Biochemist: What chemical problem does this site pose?

Structural biologist: The target, a plasmid stabilization system protein from Oscillospiraceae, offers a largely helical surface where leucines, a valine and a methionine lie among arginines and aspartates. A binder has to cover the greasy parts while accommodating charges of both signs.

Biochemist: The binder is an antibody Fv, and we number sequentially along each chain.

The target sequence: MDYRIRYLPVSRQNLDDILKYFSGFYPGTLLRFVMDQRQCIDNLRTQPLMYSVYADFPVYRHIPVGDYIVFYVVNESNRTVEIHRILNGKQNVQSILDKDIV

The starting design: VH: QVQLVQSGAEVRKPGASVTVSCKTSGYNFLDGLIVWVRQAPGQGLEWMGVIVVIYDKAYFAQKFKGRVTLTRDTSTSTVFMELSSLRSDDTAIYYCARHLQSPDRSKITATLAFWGQGTLVTVSS VL: DIVMTQSPLSLPVTPGEAASISCRSSQSLVDSDGKSKLDWYLQKPGQSPQLLIYLASNRYTGVPHRFSGSGSGTEFTLKISRVEAEDVGVYYCMQRVRGYTFGQGTKVEIK

What kind of evidence do we have?

Structural biologist: Every structure and every effect on binding here is a computer prediction, with nothing measured. Each candidate is compared with the reference, the best design up to that point.

Biochemist: What happens with heavy V50L and heavy Y55I, both in CDR-H2?

Structural biologist: That candidate is far inferior by the score. Heavy L50 reaches target L30, where the valine had no stable partner, and the heavy I108 backbone gains a hydrogen bond to target R32. But heavy Y55 lay against target L15 and L19, with a backbone hydrogen bond to R12, and isoleucine keeps only L19. The shorter, branched side chain may cover that patch poorly, though the mutations aren't separated.

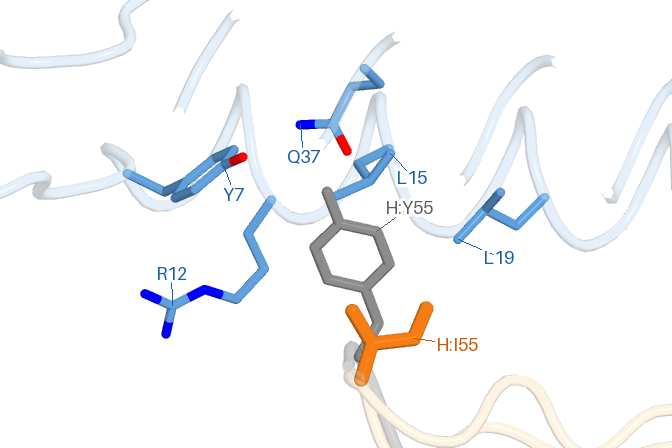
Heavy Y55I near target R12, L15 and L19, with the old side chain gray, the new one orange and target residues blue. Throughout, dashed lines are the polar contacts of just the one model drawn; the description keeps to bonds found in a majority of the models.

Biochemist: And light R96Y, in CDR-L3?

Structural biologist: It is predicted to be neutral, so the reference stays. The arginine only grazes target P27, and tyrosine likewise skims P27 and G28. Neither seems to engage enough surface to matter.

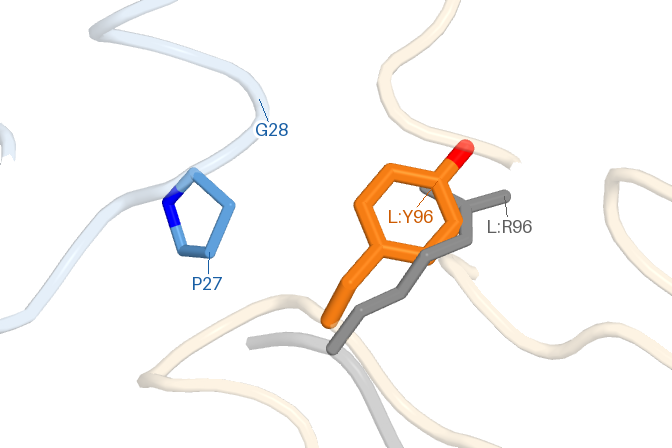
Light R96Y beside target P27 and G28.

Biochemist: Heavy R105D reverses a charge in CDR-H3. How does it fare?

Structural biologist: It is predicted to be strongly deleterious. The arginine rests against target M35 and hydrogen-bonds to Q39. The variant cannot be placed reliably, so its contacts are unknown. Aspartate would lose that reach and might be repelled by target D36, but that is inference.

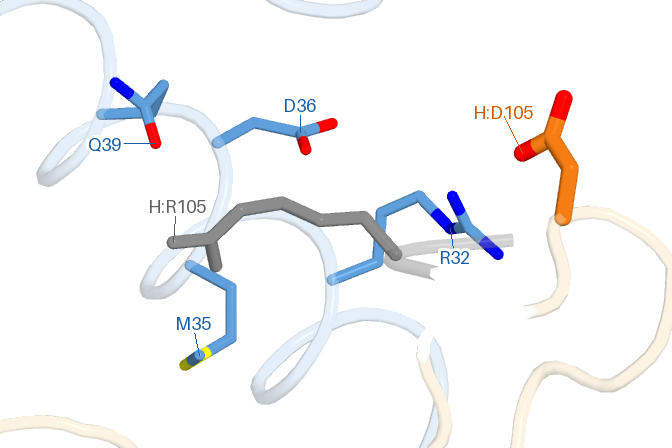
Heavy R105D laid onto the earlier design's pose, with target R32, M35, D36 and Q39.

Biochemist: What about heavy I54L in CDR-H2 with light V30L in CDR-L1?

Structural biologist: The pair is superior by the score and becomes the reference. Heavy L54 keeps the isoleucine's contact with target R38 and adds I41. Nearby, heavy Y55 gains a hydrogen bond to target Q37, and heavy Y59 meets target L30. Light position 30 has no consistent contact either way, so leucine's different branching at heavy 54 is the likelier cause, although neither mutation is tested alone.

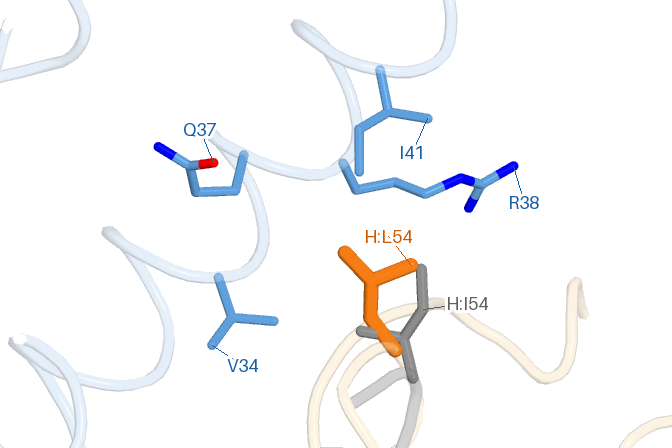
Heavy I54L among target V34, Q37, R38 and I41.

Biochemist: Suppose we combine heavy L33I in CDR-H1 with light G99A in CDR-L3.

Structural biologist: The score is essentially unchanged, and neither is kept. Heavy L33 sits against target L30 and L31, which isoleucine only brushes. Light A99 preserves the glycine's hydrogen bond to target F25, a backbone-to-backbone link that needs no particular side chain.

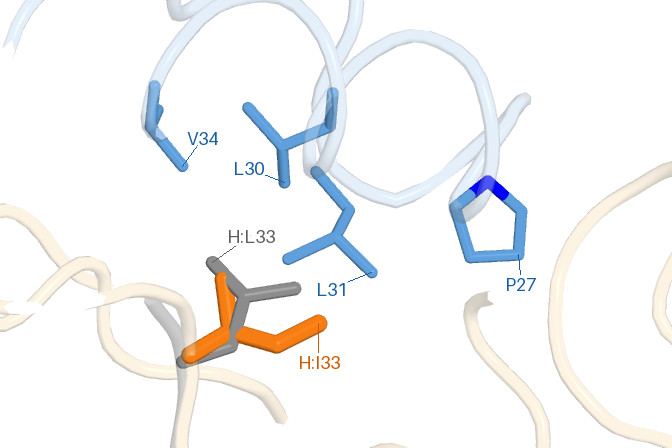
Heavy L33I with target P27, L30, L31 and V34.

Biochemist: How about heavy Y55R with light Y100F, in CDR-L3?

Structural biologist: Together they are predicted to be highly deleterious. Heavy R55 still lies along target L15 and L19 and forms a salt bridge with D16, but it gives up Q37 and brings positive charge close to R12. Heavy L54 also loses target R38. Light F100 meets target P27 as the tyrosine did, so I suspect the charge placed on a greasy patch.

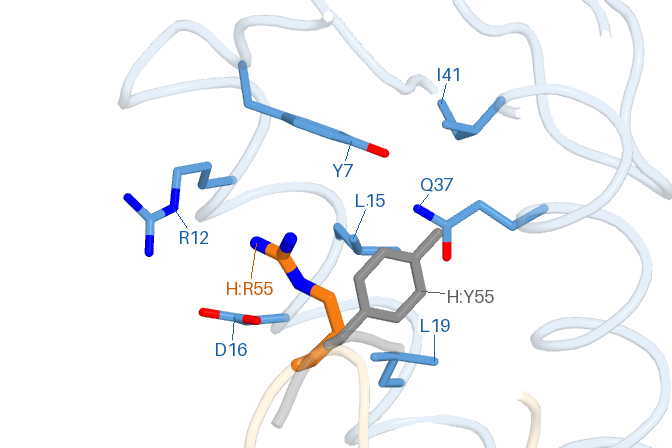
Heavy Y55R with target R12, L15, D16, L19 and Q37.

Biochemist: What comes of heavy I108D in CDR-H3 plus light R98V in CDR-L3?

Structural biologist: This candidate is inferior by the score. Heavy I108 leans on target M35 in the reference, whereas aspartate makes only glancing contact with G28 and R32. Heavy L33 loses target L30, and heavy A110 loses P27. Light V98 retains the arginine's contact with target Y26, which points toward the lost hydrophobic contact at heavy 108 without proving it.

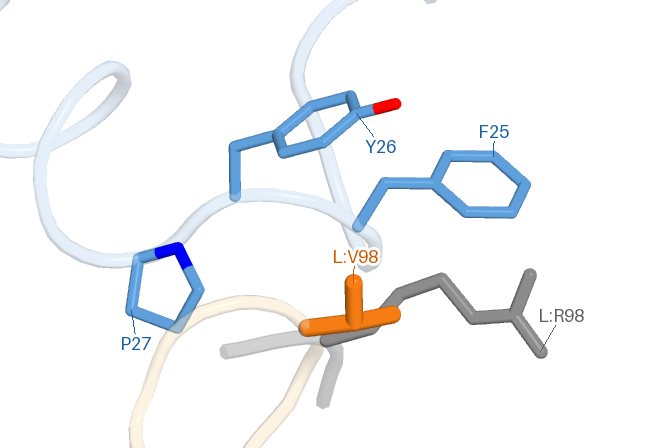
Light R98V beside target F25, Y26 and P27.

Biochemist: And heavy Y55I paired with light R96F?

Structural biologist: By the score it is inferior by a wide margin. Isoleucine again holds only target L19, giving up L15 and Q37. Heavy L54 loses target R38, and heavy Y59 loses its hydrogen bond to the target L19 backbone. Light F96 remains as marginal to target P27 as the arginine. Both candidates containing heavy Y55I fall steeply, suggesting that this patch needs a broader side chain.

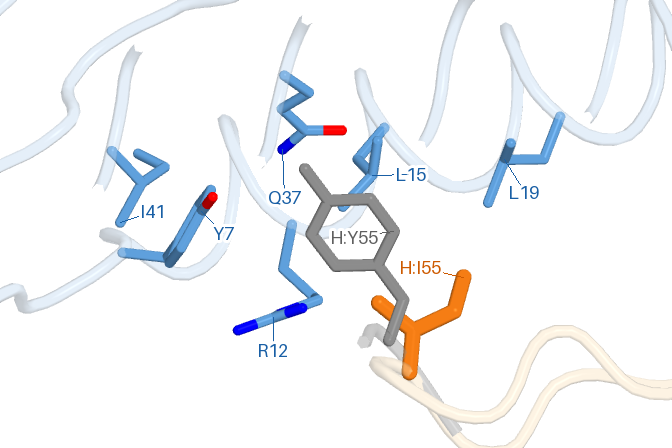
Heavy Y55I with target R12, L15, L19, Q37 and I41.

Biochemist: What does heavy D31L do in CDR-H1?

Structural biologist: That mutation is predicted to be deleterious. The aspartate forms a salt bridge with target R38. Leucine trades it for nonpolar contact with M35 and R38, and heavy Y55 loses its hydrogen bond to target Q37. The added surface apparently cannot repay the lost charge pairing.

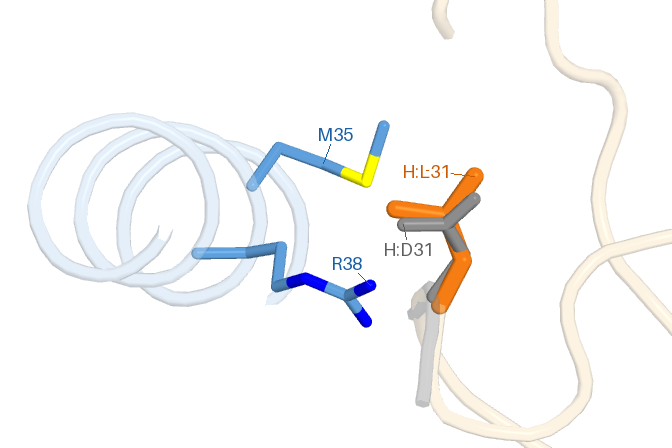
Heavy D31L next to target M35 and R38.

Biochemist: Where do heavy R105K and light Y100T leave us?

Structural biologist: They are predicted to be neutral together, and the reference stands. In this reference heavy R105 forms a salt bridge with target D36, while lysine only just reaches D36 and Q39. Light T100 has a fainter contact with target P27 than tyrosine. Meanwhile heavy Y55 gains target Y7, and heavy Y59 gains K20 but loses L30 and its bond to the L19 backbone. These shifts may offset one another, and keeping a positive charge near target D36 may help.

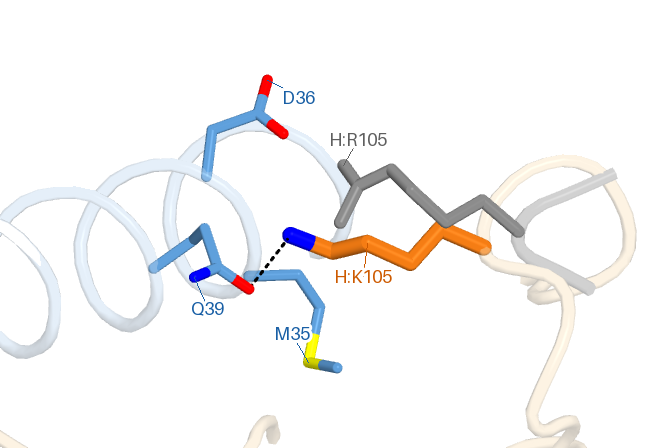
Heavy R105K with target M35, D36 and Q39.

Biochemist: What is the result for heavy A110F, in CDR-H3?

Structural biologist: The prediction is severely deleterious. Alanine's methyl group fits against target P27, and the phenylalanine variant yields no trustworthy arrangement of the complex. There is probably no room for a ring, although no clash can be read from such an uncertain model.

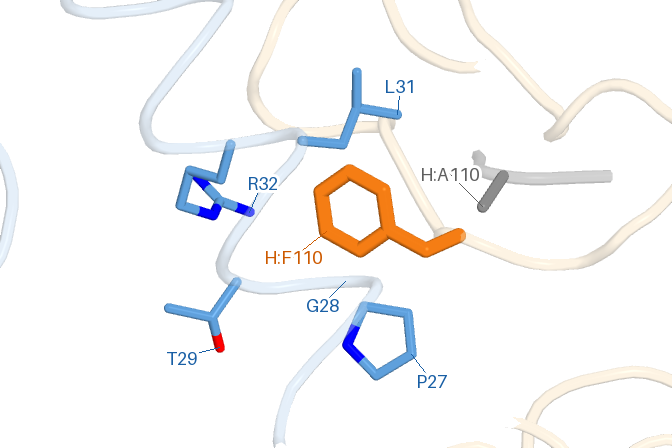
Heavy A110F with target P27, G28, T29, L31 and R32.

Biochemist: And light Y100M by itself?

Structural biologist: It comes out inferior by the score. Methionine still contacts target P27, while heavy Y59 loses its hydrogen bond to the target L19 backbone. Aromatic rings often stack well on proline, but threonine was tolerated here alongside heavy R105K, with that same bond lost. The contacts don't really explain this result.

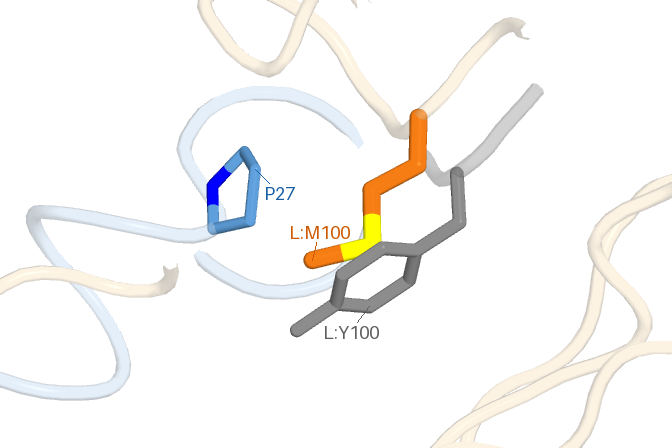
Light Y100M against target P27.

Biochemist: Heavy Y55F removes a hydroxyl. What follows?

Structural biologist: It is predicted to be beneficial, and this candidate becomes the reference. Phenylalanine keeps the contacts with target L15, L19 and Q37, shedding the hydrogen bond to Q37. Burying a hydroxyl costs its interactions with water, and that bond may not have covered the cost. A large, uncharged, nonpolar ring would also account for the poorer showing of isoleucine and arginine.

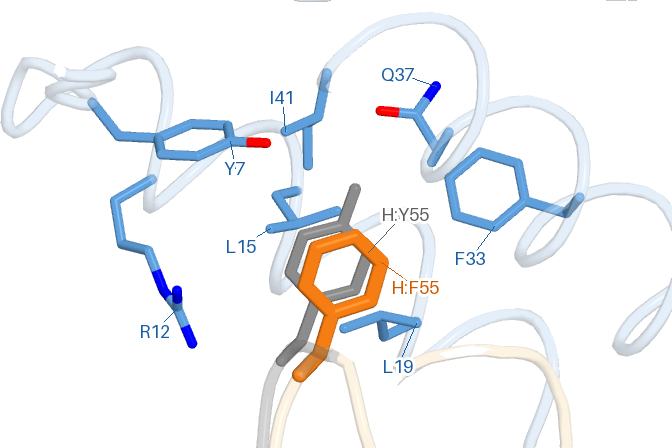
Heavy Y55F among target L15, L19, F33, Q37 and I41.

Biochemist: How does heavy I108K compare?

Structural biologist: It is markedly inferior by the score. Lysine still lies against target M35, and heavy D31 gains contact with that methionine, so lost contacts aren't the explanation. Possibly the charge is costly beside a nonpolar surface and near target R32. With the aspartate candidate, this suggests that neither charge suits the position.

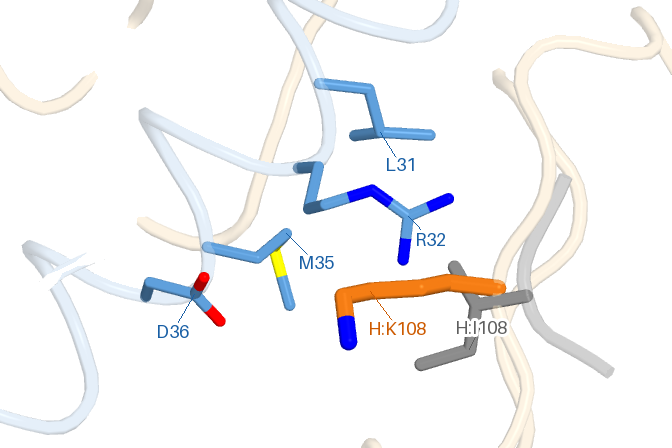
Heavy I108K with target L31, R32, M35 and D36.

Biochemist: What if heavy D31E and heavy L33I go in together?

Structural biologist: The combination is predicted to be very deleterious. Heavy E31 touches target M35 but lacks the salt bridge to R38, and heavy I33 keeps target L31 while losing L30. In CDR-H2, heavy L54 loses target I41, heavy K57 loses L19, and heavy Y59 exchanges its bond to the L19 backbone for contact with K20. Since heavy L33I was tolerated in another pairing, I suspect glutamate's extra methylene misplaces the charge, though both mutations may contribute.

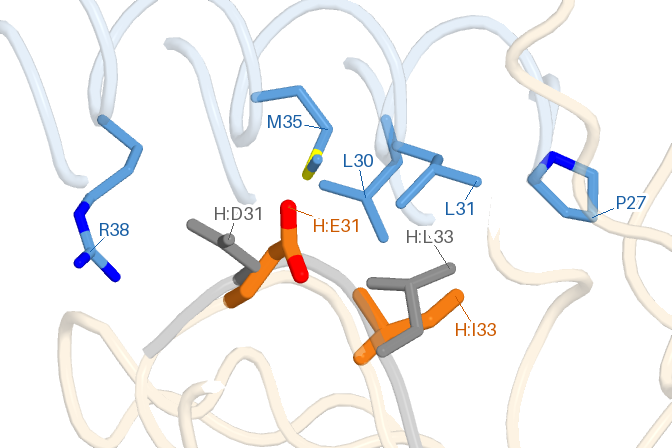
Heavy L33I and D31E with target L30, L31, M35 and R38.

Biochemist: And light R96L?

Structural biologist: It is superior by the score and takes over as the reference. Where arginine merely skirted target P27, leucine settles against Y26, which light R98 relinquishes. Heavy L54 gains target V34, heavy F55 gains I41 and heavy K57 gains contact with D16, while heavy Y59 loses L30 and its bond to the L19 backbone. Tyrosine and phenylalanine at light 96 never engaged target Y26, so leucine's shape probably matters beyond simply removing a charge.

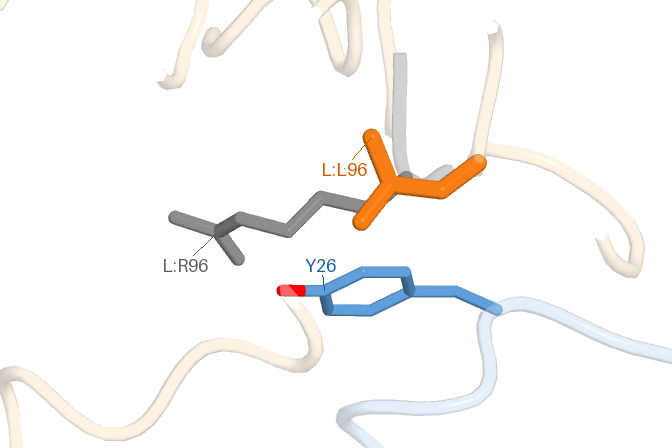
Light R96L beside target Y26.

Biochemist: Which design is best overall?

Structural biologist: That one, carrying heavy I54L and Y55F with light V30L and R96L. It is far superior to the start by the score, and its interface is predicted with confidence.

The final design: VH: QVQLVQSGAEVRKPGASVTVSCKTSGYNFLDGLIVWVRQAPGQGLEWMGVIVVLFDKAYFAQKFKGRVTLTRDTSTSTVFMELSSLRSDDTAIYYCARHLQSPDRSKITATLAFWGQGTLVTVSS VL: DIVMTQSPLSLPVTPGEAASISCRSSQSLLDSDGKSKLDWYLQKPGQSPQLLIYLASNRYTGVPHRFSGSGSGTEFTLKISRVEAEDVGVYYCMQLVRGYTFGQGTKVEIK

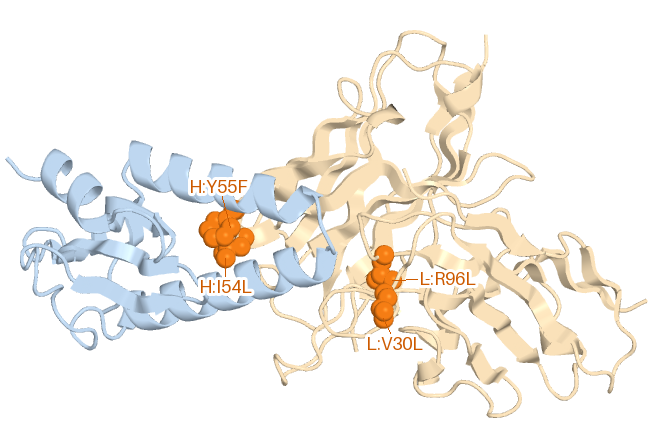
The whole final complex, with the target pale blue, the binder pale orange and side chains that differ from the start as orange spheres.

Biochemist: So what does this target want from a binder?

Structural biologist: The predictions favor well-fitted nonpolar side chains flanked by matched charges. Heavy F55 covers target L15, L19, Q37 and I41, with heavy L54 against V34 and R38. Heavy L33, V52 and I108 cover the stretch of target L30, L31, V34 and M35, and heavy Y59 lies along L19, K20 and S23. At the target's Y26 and P27 loop, they favor leucine at light 96, a small residue at heavy 110 and, less clearly, tyrosine at light 100.

For charge pairing, they favor aspartate at heavy 31 facing target R38 and a positive residue at heavy 105 near D36. Heavy K57 also pairs with target D16, though it is never varied. They argue against charge at heavy 55 or 108, isoleucine at heavy 55, an acid at heavy 105, bulk at heavy 110, and replacing heavy D31, probably even with glutamate.